Side-chain preferences of a minibinder against an actinomycete SWIM-type domain-containing protein

Target sequence: MADNEFGYTTWGMDWVRLAEPLRQTRPDPLLPRARSIARNDGVHAVTEGRIVRAQIHRGGQASVTHIELTPLARTAVTALTGIVGVEPTLLTDEMHAAARAADIPVAPELAAIDCSCSARTARCVHVLATFYDLARRVDEDPRLSLDLQGFDHPDHGAAPGDSGGAPETPRWIPLNTLDPAMFFEV

Starting minibinder sequence: QSAEEYARILFSLVRELARRRGVPDEDLERVLISDRLKFRDRIRYQKYKRRGDLEEFLRELRRRFQ

Co-folded model of the target and the binder:
């Protein structure tokens, strides 16, 4: 019994597996602390399209995580629409089971992870805590799982973090508008 | 040495890459970067600064723009 407070839905369990991969031969010693941070509301995450950025405060320091999810394949989006609809209002465990039975890959995959902390592992306690925070948020509203994987945002789609409307342009910034003195400030 | 110095190095590398890709000199000051890459560079700078290893941060920047 590793962790029942996170992943109490099948949708949320897919996100627990980012922190607890099934192929793992030894328990990660950071998991109890990562769960404690998430349980105690220590992760302040915002989402923008397929990107999650979270701030974690510990001992007077802030660490910032950046997580990017691989988008669902277009064929998976098409197939999944047949189970959950185009604009689902509710995602149930039965729908998740139906997707699994149809071999539709609905579990998240990481495209990138970063953290501003000094840890030498990419899977630092802050990244792991962010995974648990996301798992809890998915448990509470599983539509978040599909939103973070771009279900609504095929290439004609909405801006990141907006699950409606089409994006007008990429978020591009002219280099000459950036102040070098302030560039690396959080 | 300073955060500003590292930022100016990064900006110089971005502009040099644009020049190699054919951007005219008159347009080099208006070269675009994505907000996503900007944010990730901020995170990575802070990581290497906290490690006390900004020399490695600089080496990674230079490798990206070879």
């Amino acid at each position: 019994m590793a962790d029942n407070e996170f992943g109490y839905t099948t949708w949320g369990m897919d996100w627990v597996r980012l922190a607890e991969p099934l192929r793992q031969t030894r328990p990660d010693p950071l998991l109890p602390r990562a769960r404690s941070i998430a349980r105690n509301d220590g992760v302040h995450a915002v989402t923008e399209g397929r990107i999650v950025r979270a701030q974690i405060h510990r001992g007077g320091q802030a660490s910032v995580t950046h997580i990017e999810l691989t988008p669902l394949a277009r064929t998976a989006v098409t197939a999944l629409t047949g189970i959950v609809g185009v604009e689902p209002t509710l995602l149930t465990d039965e729908m998740h089971a139906a997707a699994r039975a149809a071999d539709i890959p609905v579990a998240p995959e990481l495209a990138a992870i970063d953290c501003s902390c000094s840890a030498r592992t990419a899977r630092c306690v802050h990244v792991l805590a962010t995974f648990y925070d996301l798992a809890r948020r998915v448990d509470e509203d599983p539509r978040l799982s599909l939103d973070l994987q771009g279900f609504d945002h095929p290439d004609h789609g909405a801006a990141p973090g907006d699950s409606g409307g089409a994006p007008e342009t990429p978020r591009w910034i002219p280099l000459n508008t950036l102040d070098p003195a302030m560039f690396f400030e959080v | 040495q300073s955060a500003e110095e590292y930022a100016r190095i990064l900006f110089s590398l971005v502009r040099e890459l644009a020049r190699r890709r054919g951007v005219p000199d008159e347009d080099l000051e208006r070269v675009l970067i994505s907000d996503r890459l900007k944010f990730r560079d901020r995170i990575r700078y802070q990581k290497y600064k906290r490690r006390g290893d900004l020399e490695e941060f600089l080496r990674e920047l230079r490798r990206r723009f070879q």

The site on the target, a SWIM-type domain-containing protein from Actinomycetes, combined a strand surface and the loop from Ser116 to Arg120 with the C-terminal stretch from Arg171 to Val186. The binder's first helix lay against target Leu175, Pro180 and Phe183, and its short strand paired with target Ile173. Its second helix crossed target Val64, His66 and Asp114 to reach the loop. All structures and binding effects described here were computed, and none was measured. Each variant was compared with the working design, the best sequence found up to that point.

The first substitution, Q46L, lay in the binder's second helix, where Gln46 hydrogen-bonded to the backbone of target Phe184 and packed against Val186. Predicted binding was essentially unchanged, and the starting sequence remained the working design. Leucine gave up both contacts and rested on target Ser116, while binder Arg42 moved its hydrogen bond from the backbone of target Phe183 to that of Glu185. The gains and losses may have roughly cancelled.

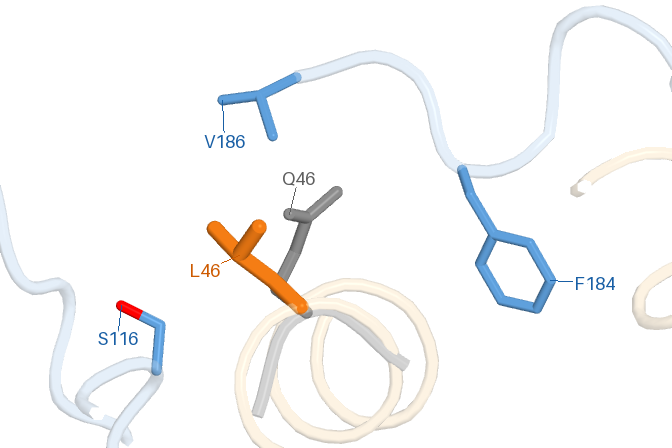
Q46L is shown with target Ser116, Phe184 and Val186, with the old side chain in gray, the new one in orange and target residues in blue. Throughout, dashed lines are the polar contacts of just the one model drawn; the text follows the consensus of the predictions, so the two can differ.

Q46Y replaced the same glutamine, and its contacts with target Phe184 and Val186, with an aromatic residue. This variant was a far poorer predicted binder and was discarded. It could not be placed reliably on the target. A large, rigid ring may have been hard to accommodate between the target's loop and its C-terminus.

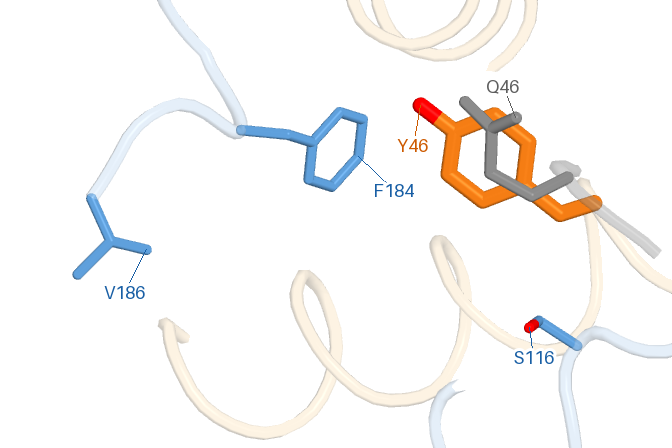
Q46Y is shown with target Ser116, Phe184 and Val186.

E29Q removed a charge from the loop before the binder's strand, where Glu29 hydrogen-bonded to target Asn176. Predicted affinity stayed about level, and the substitution was not retained. Glutamine preserved the bonds, and binder Asp35 gained a salt bridge to target Arg53. Because residue 29 bonded through its backbone, its charge probably mattered little.

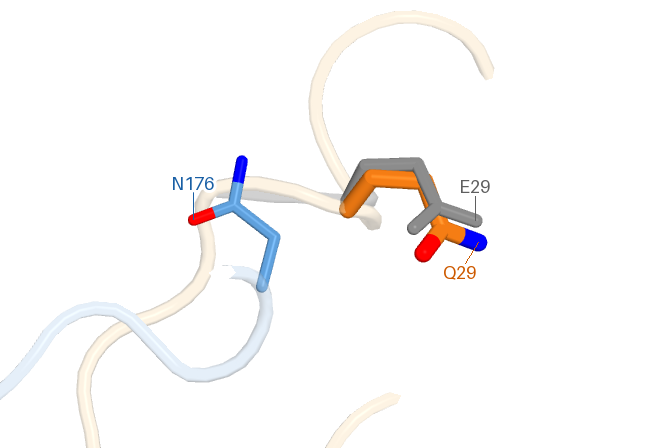
E29Q is shown beside target Asn176.

In the binder's strand, L32E exchanged a leucine that packed against target Trp172 and Pro174 for glutamate. Predicted affinity increased, and the variant became the working design. Glu32 kept both contacts and added target Ile173, although binder Glu29 lost a backbone hydrogen bond to target Asn176. Glutamate may have suited this position by packing with its methylene groups while leaving its charge in water.

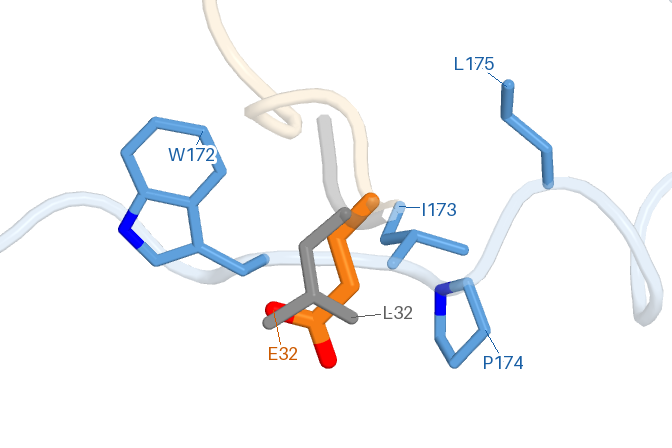
L32E is shown against target Trp172, Ile173, Pro174 and Leu175.

Q46L was then tested with Glu32 present, a background in which binder Gln46 still hydrogen-bonded to the backbone of target Phe184. Predicted binding was reduced, so glutamine stayed. Leucine again traded that bond for packing on target Ser116, and binder Arg50 lost its own packing there. Similar changes had accompanied the earlier neutral result, so the contacts did not explain the difference. The effect of a substitution could evidently depend on the surrounding sequence.

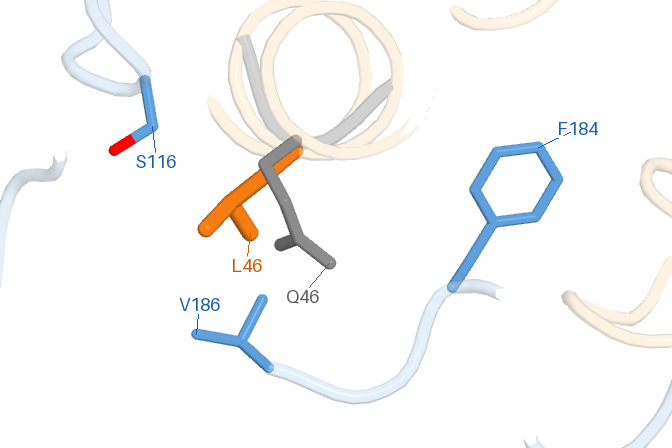
Q46L in the Glu32 background is shown with target Ser116, Phe184 and Val186.

D35E lengthened the acidic residue at the start of the binder's second helix. Asp35 formed salt bridges with target Arg53 and Arg171, bonded to the Arg171 backbone and packed on Ile173, but also lay near the like-charged target Glu48. The variant was a better predicted binder and was carried forward. Glu35 gave up the Arg171 salt bridge, kept the other favorable contacts and no longer sat close to Glu48. The extra methylene may have let the carboxylate reach Arg53 with less repulsion.

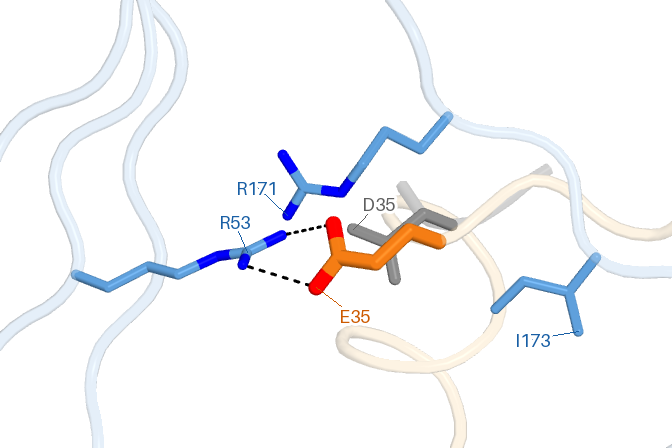
D35E is shown among target Arg53, Arg171 and Ile173.

I33M altered the binder strand residue that paired through its backbone with target Ile173 and packed on Leu175. Predicted affinity decreased, and isoleucine was kept. Methionine maintained both interactions and even reached target Phe183. The added contact perhaps failed to compensate for losing isoleucine's β-branched shape, which favors an extended backbone and is less flexible than methionine.

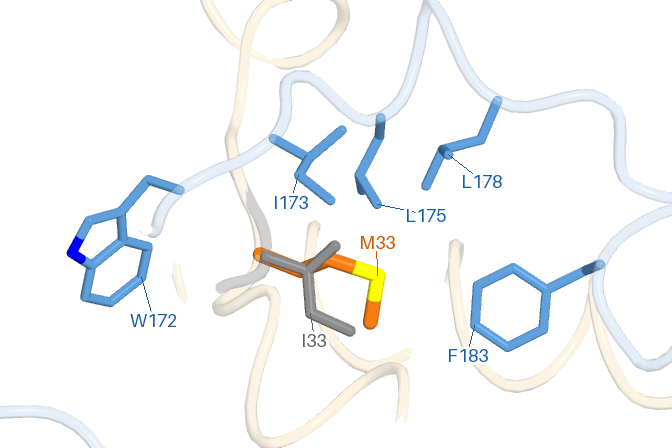
I33M is shown with target Trp172, Ile173, Leu175, Leu178 and Phe183.

Toward the end of the binder's second helix, K47R replaced a lysine that packed on target Ser116 and Cys117 and hydrogen-bonded to the backbone at Ser116, Cys117 and Ala119. The result was a poorer predicted binder, which was set aside. Arginine bonded to the backbone of target Cys115, Ala119 and Thr121, and binder Arg51 lost its bond to target Ser118. The loop appeared to fit lysine's compact ammonium group better than a broad guanidinium group of the same charge.

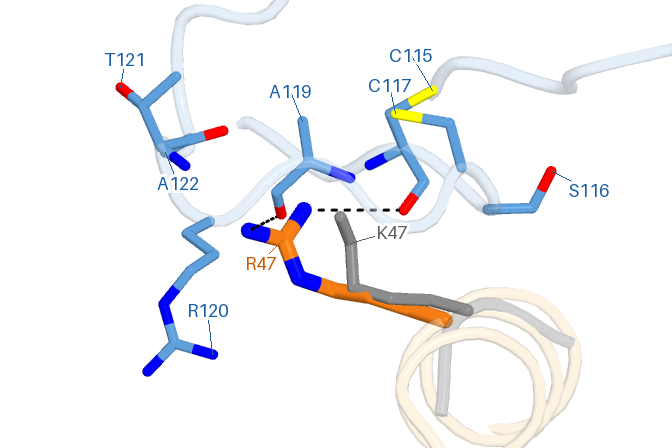
K47R is shown against target Cys115, Ser116, Cys117 and Ala119 through Ala122.

I33L substituted an isomer for binder Ile33, the partner of target Ile173 and Leu175. Predicted binding was greatly reduced, and the working design stood. Leucine touched target Phe183 but lost both the backbone pairing with Ile173 and the packing on Leu175. Together with the methionine result, this suggested that β-branching helped hold the strand in place, and that hydrophobicity alone was insufficient.

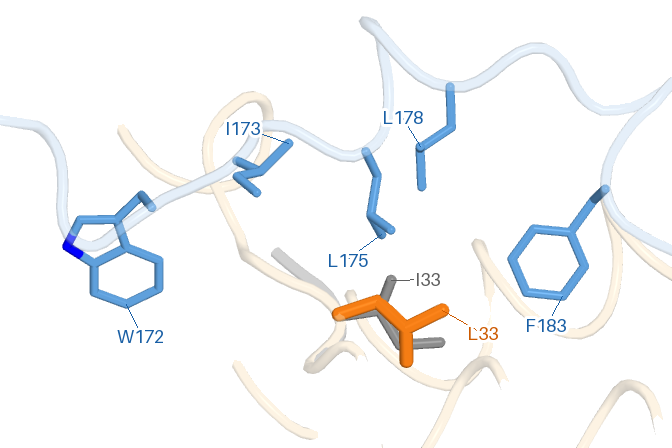
I33L is shown with target Trp172, Ile173, Leu175, Leu178 and Phe183.

Binder Arg50, in the second helix, hydrogen-bonded to the backbone of target Ala62 and Ser116 and packed on Ser118 before being changed by R50I. Predicted affinity fell sharply, and the variant was dropped. The model gave no dependable arrangement of the complex. A short nonpolar side chain could not supply those bonds, which probably helped fasten this end of the helix.

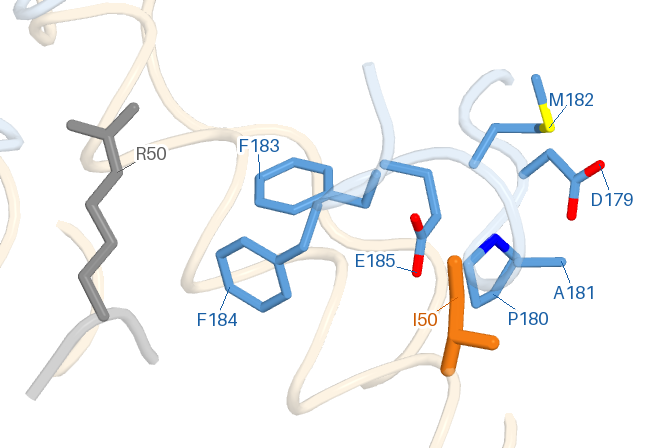
R50I is overlaid on the earlier design's pose, with target residues Asp179 through Glu185 drawn.

R51E reversed the charge of the neighboring binder arginine, which bonded to the backbone of target Ser118 and Ala119 and packed on Ser118 and the like-charged Arg120. The variant was a much poorer predicted binder and was not kept. Its position on the target was uncertain. Glutamate might have paired with Arg120, but it could not donate hydrogen bonds to backbone carbonyls, and that ability seemed to matter more than the nearby repulsion.

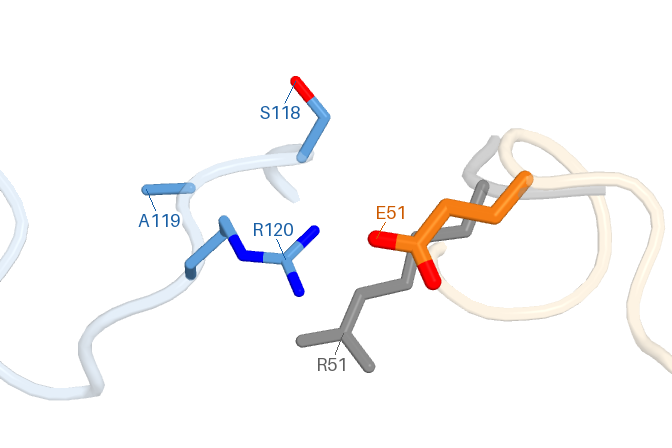
R51E is shown beside target Ser118, Ala119 and Arg120.

Q46H returned to binder Gln46, which in the current working design packed against and hydrogen-bonded to target Ser116. Predicted binding was reduced, and glutamine again remained. Histidine contacted the backbone of target Phe184 and packed on Val186, much as glutamine had at the start. Hydrogen bonding alone therefore seemed insufficient. Since leucine and tyrosine had also brought no gain, the position may have favored a side chain that was slender and flexible as well as polar.

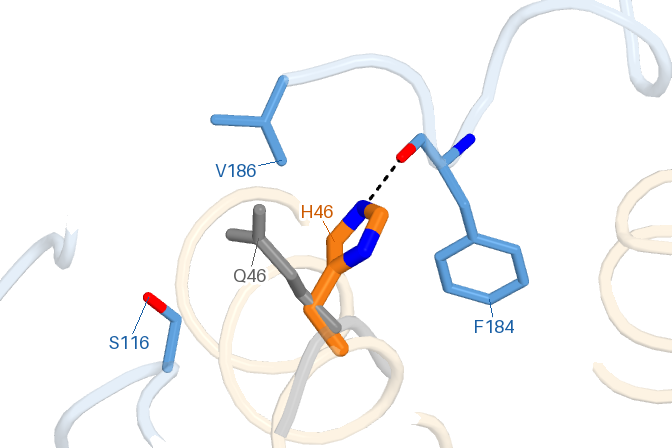
Q46H is shown with target Ser116, Phe184 and Val186.

D41N neutralized an aspartate in the binder's second helix that only grazed target Phe184. Predicted binding was improved, and this variant became the working design. Asparagine made equally little contact. Binder Arg42 regained packing on target Phe184 but lost a bond to the Glu185 backbone, and binder Glu35 lost its packing on target Ile173. These shifts offered no clear explanation, though removing a negative charge near the target's acidic C-terminus may have helped.

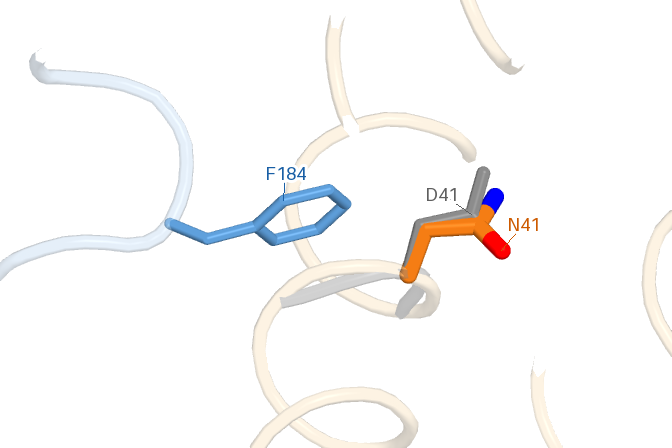
D41N is shown near target Phe184.

E32F placed an aromatic residue in the binder's strand, where Glu32 lay against target Trp172, Ile173 and Pro174. A large decrease in predicted affinity followed, so glutamate was retained. No trustworthy binding mode emerged. Although the tryptophan and proline were plausible partners for a ring, the order of glutamate, then leucine, then phenylalanine suggested that hydrophobic bulk was unfavorable here.

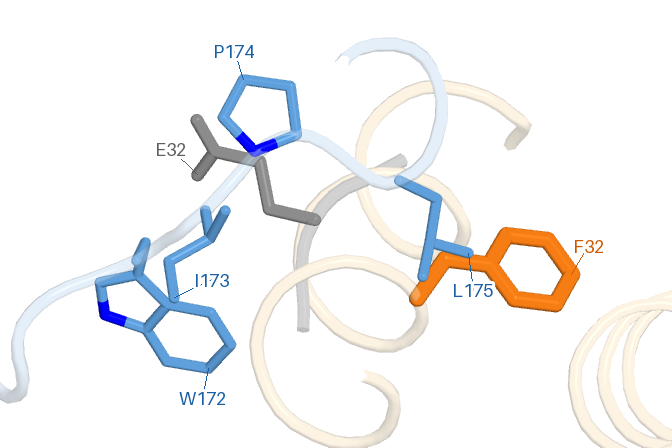
E32F is overlaid on the earlier design's pose, with target Trp172, Ile173, Pro174 and Leu175 drawn.

R36T shortened an arginine early in the binder's second helix that packed against target Glu68 and formed a salt bridge with it. Predicted binding was about the same, and the substitution was not adopted. Threonine made only marginal contact with target Ile51, Arg53, His66 and Glu68. The salt bridge thus seemed to contribute little, as is common for ion pairs that compete with water.

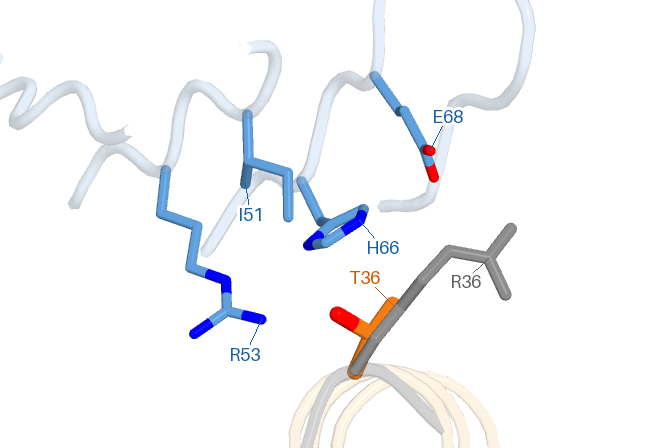
R36T is shown with target Ile51, Arg53, His66 and Glu68.

Further along that helix, Y45V replaced a tyrosine that packed on target Phe184. This was a far poorer predicted binder, and tyrosine was kept. Valine still touched Phe184, while binder Ala3 lost contact with target Glu185. The smaller side chain probably covered the target ring less well, and its low helix propensity may also have unsettled the binder.

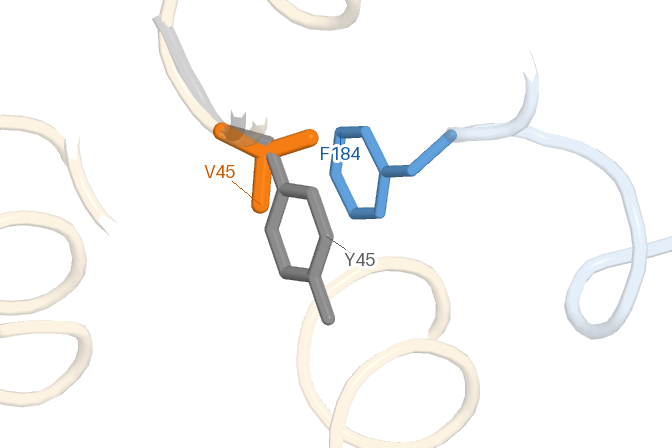
Y45V is shown against target Phe184.

K38Q removed the charge from a lysine in the binder's second helix that packed on target Phe183. Predicted affinity showed no appreciable change, and the working design was left as it was. Glutamine preserved the contact, which suggested that the aliphatic part of the side chain mattered more than its charged tip.

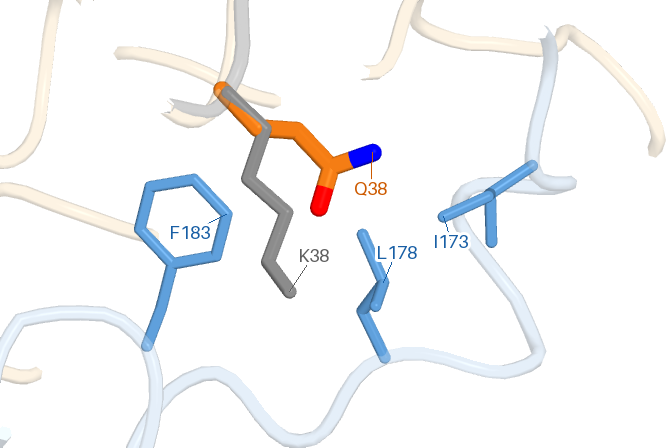
K38Q is shown with target Ile173, Leu178 and Phe183.

K38N put a shorter amide in place of the same lysine beside target Phe183. Predicted affinity decreased, and the variant was rejected. Asparagine touched both target Ile173 and Phe183, while binder Arg42 lost its packing on target Phe184. Given that glutamine was tolerated, the likely cost lay in bringing a polar group closer to this hydrophobic surface, or in asparagine's weaker preference for helices.

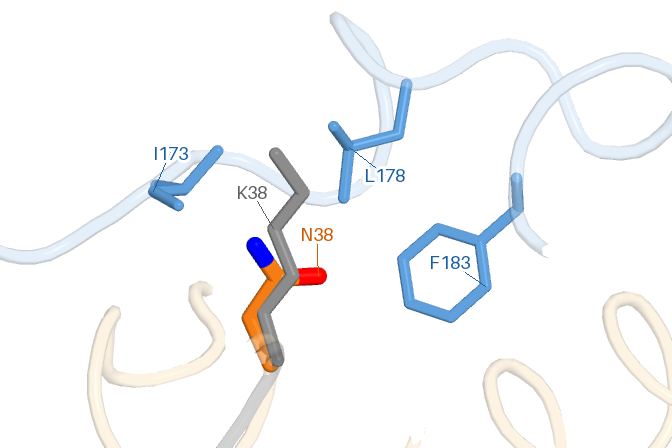
K38N is shown with target Ile173, Leu178 and Phe183.

The best design overall carried L32E/D35E/D41N. It was a far better predicted binder than the starting design, and its interface was modelled with confidence.

Final minibinder sequence: QSAEEYARILFSLVRELARRRGVPDEDLERVEISERLKFRNRIRYQKYKRRGDLEEFLRELRRRFQ

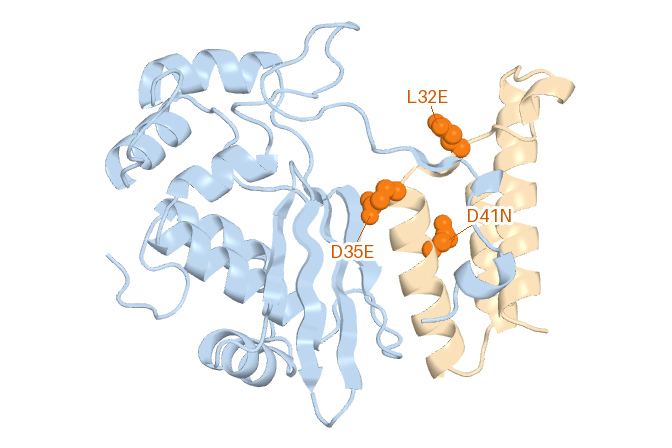
The whole final complex is shown with the target in pale blue, the binder in pale orange and the side chains that differ from the start as orange spheres.

Overall, the predictions favored a binder that gripped the target's C-terminal stretch and bonded to the backbone of its Ser116 to Arg120 loop. The first task called for β-branched Ile33 on the binder, pairing with target Ile173 and packing on Leu175, and for aromatic Tyr45 against target Phe184. The second called for long, basic hydrogen-bond donors at binder Lys47, Arg50 and Arg51, with flexible, polar Gln46 alongside. Binder Phe11, Phe39 and Ile43 also supplied hydrophobic packing, and Arg40 and Arg44 paired with target Asp114, but these positions were not varied.

Elsewhere on the binder, the predictions favored glutamate at 32 and 35, neutral asparagine at 41, and the length of lysine or glutamine at 38. Positions 29 and 36 tolerated the uncharged residues tried. The predictions argued against rings at 32 or 46, methionine or leucine at 33, asparagine at 38, valine at 45, arginine at 47, and any loss of the donor groups at 50 and 51.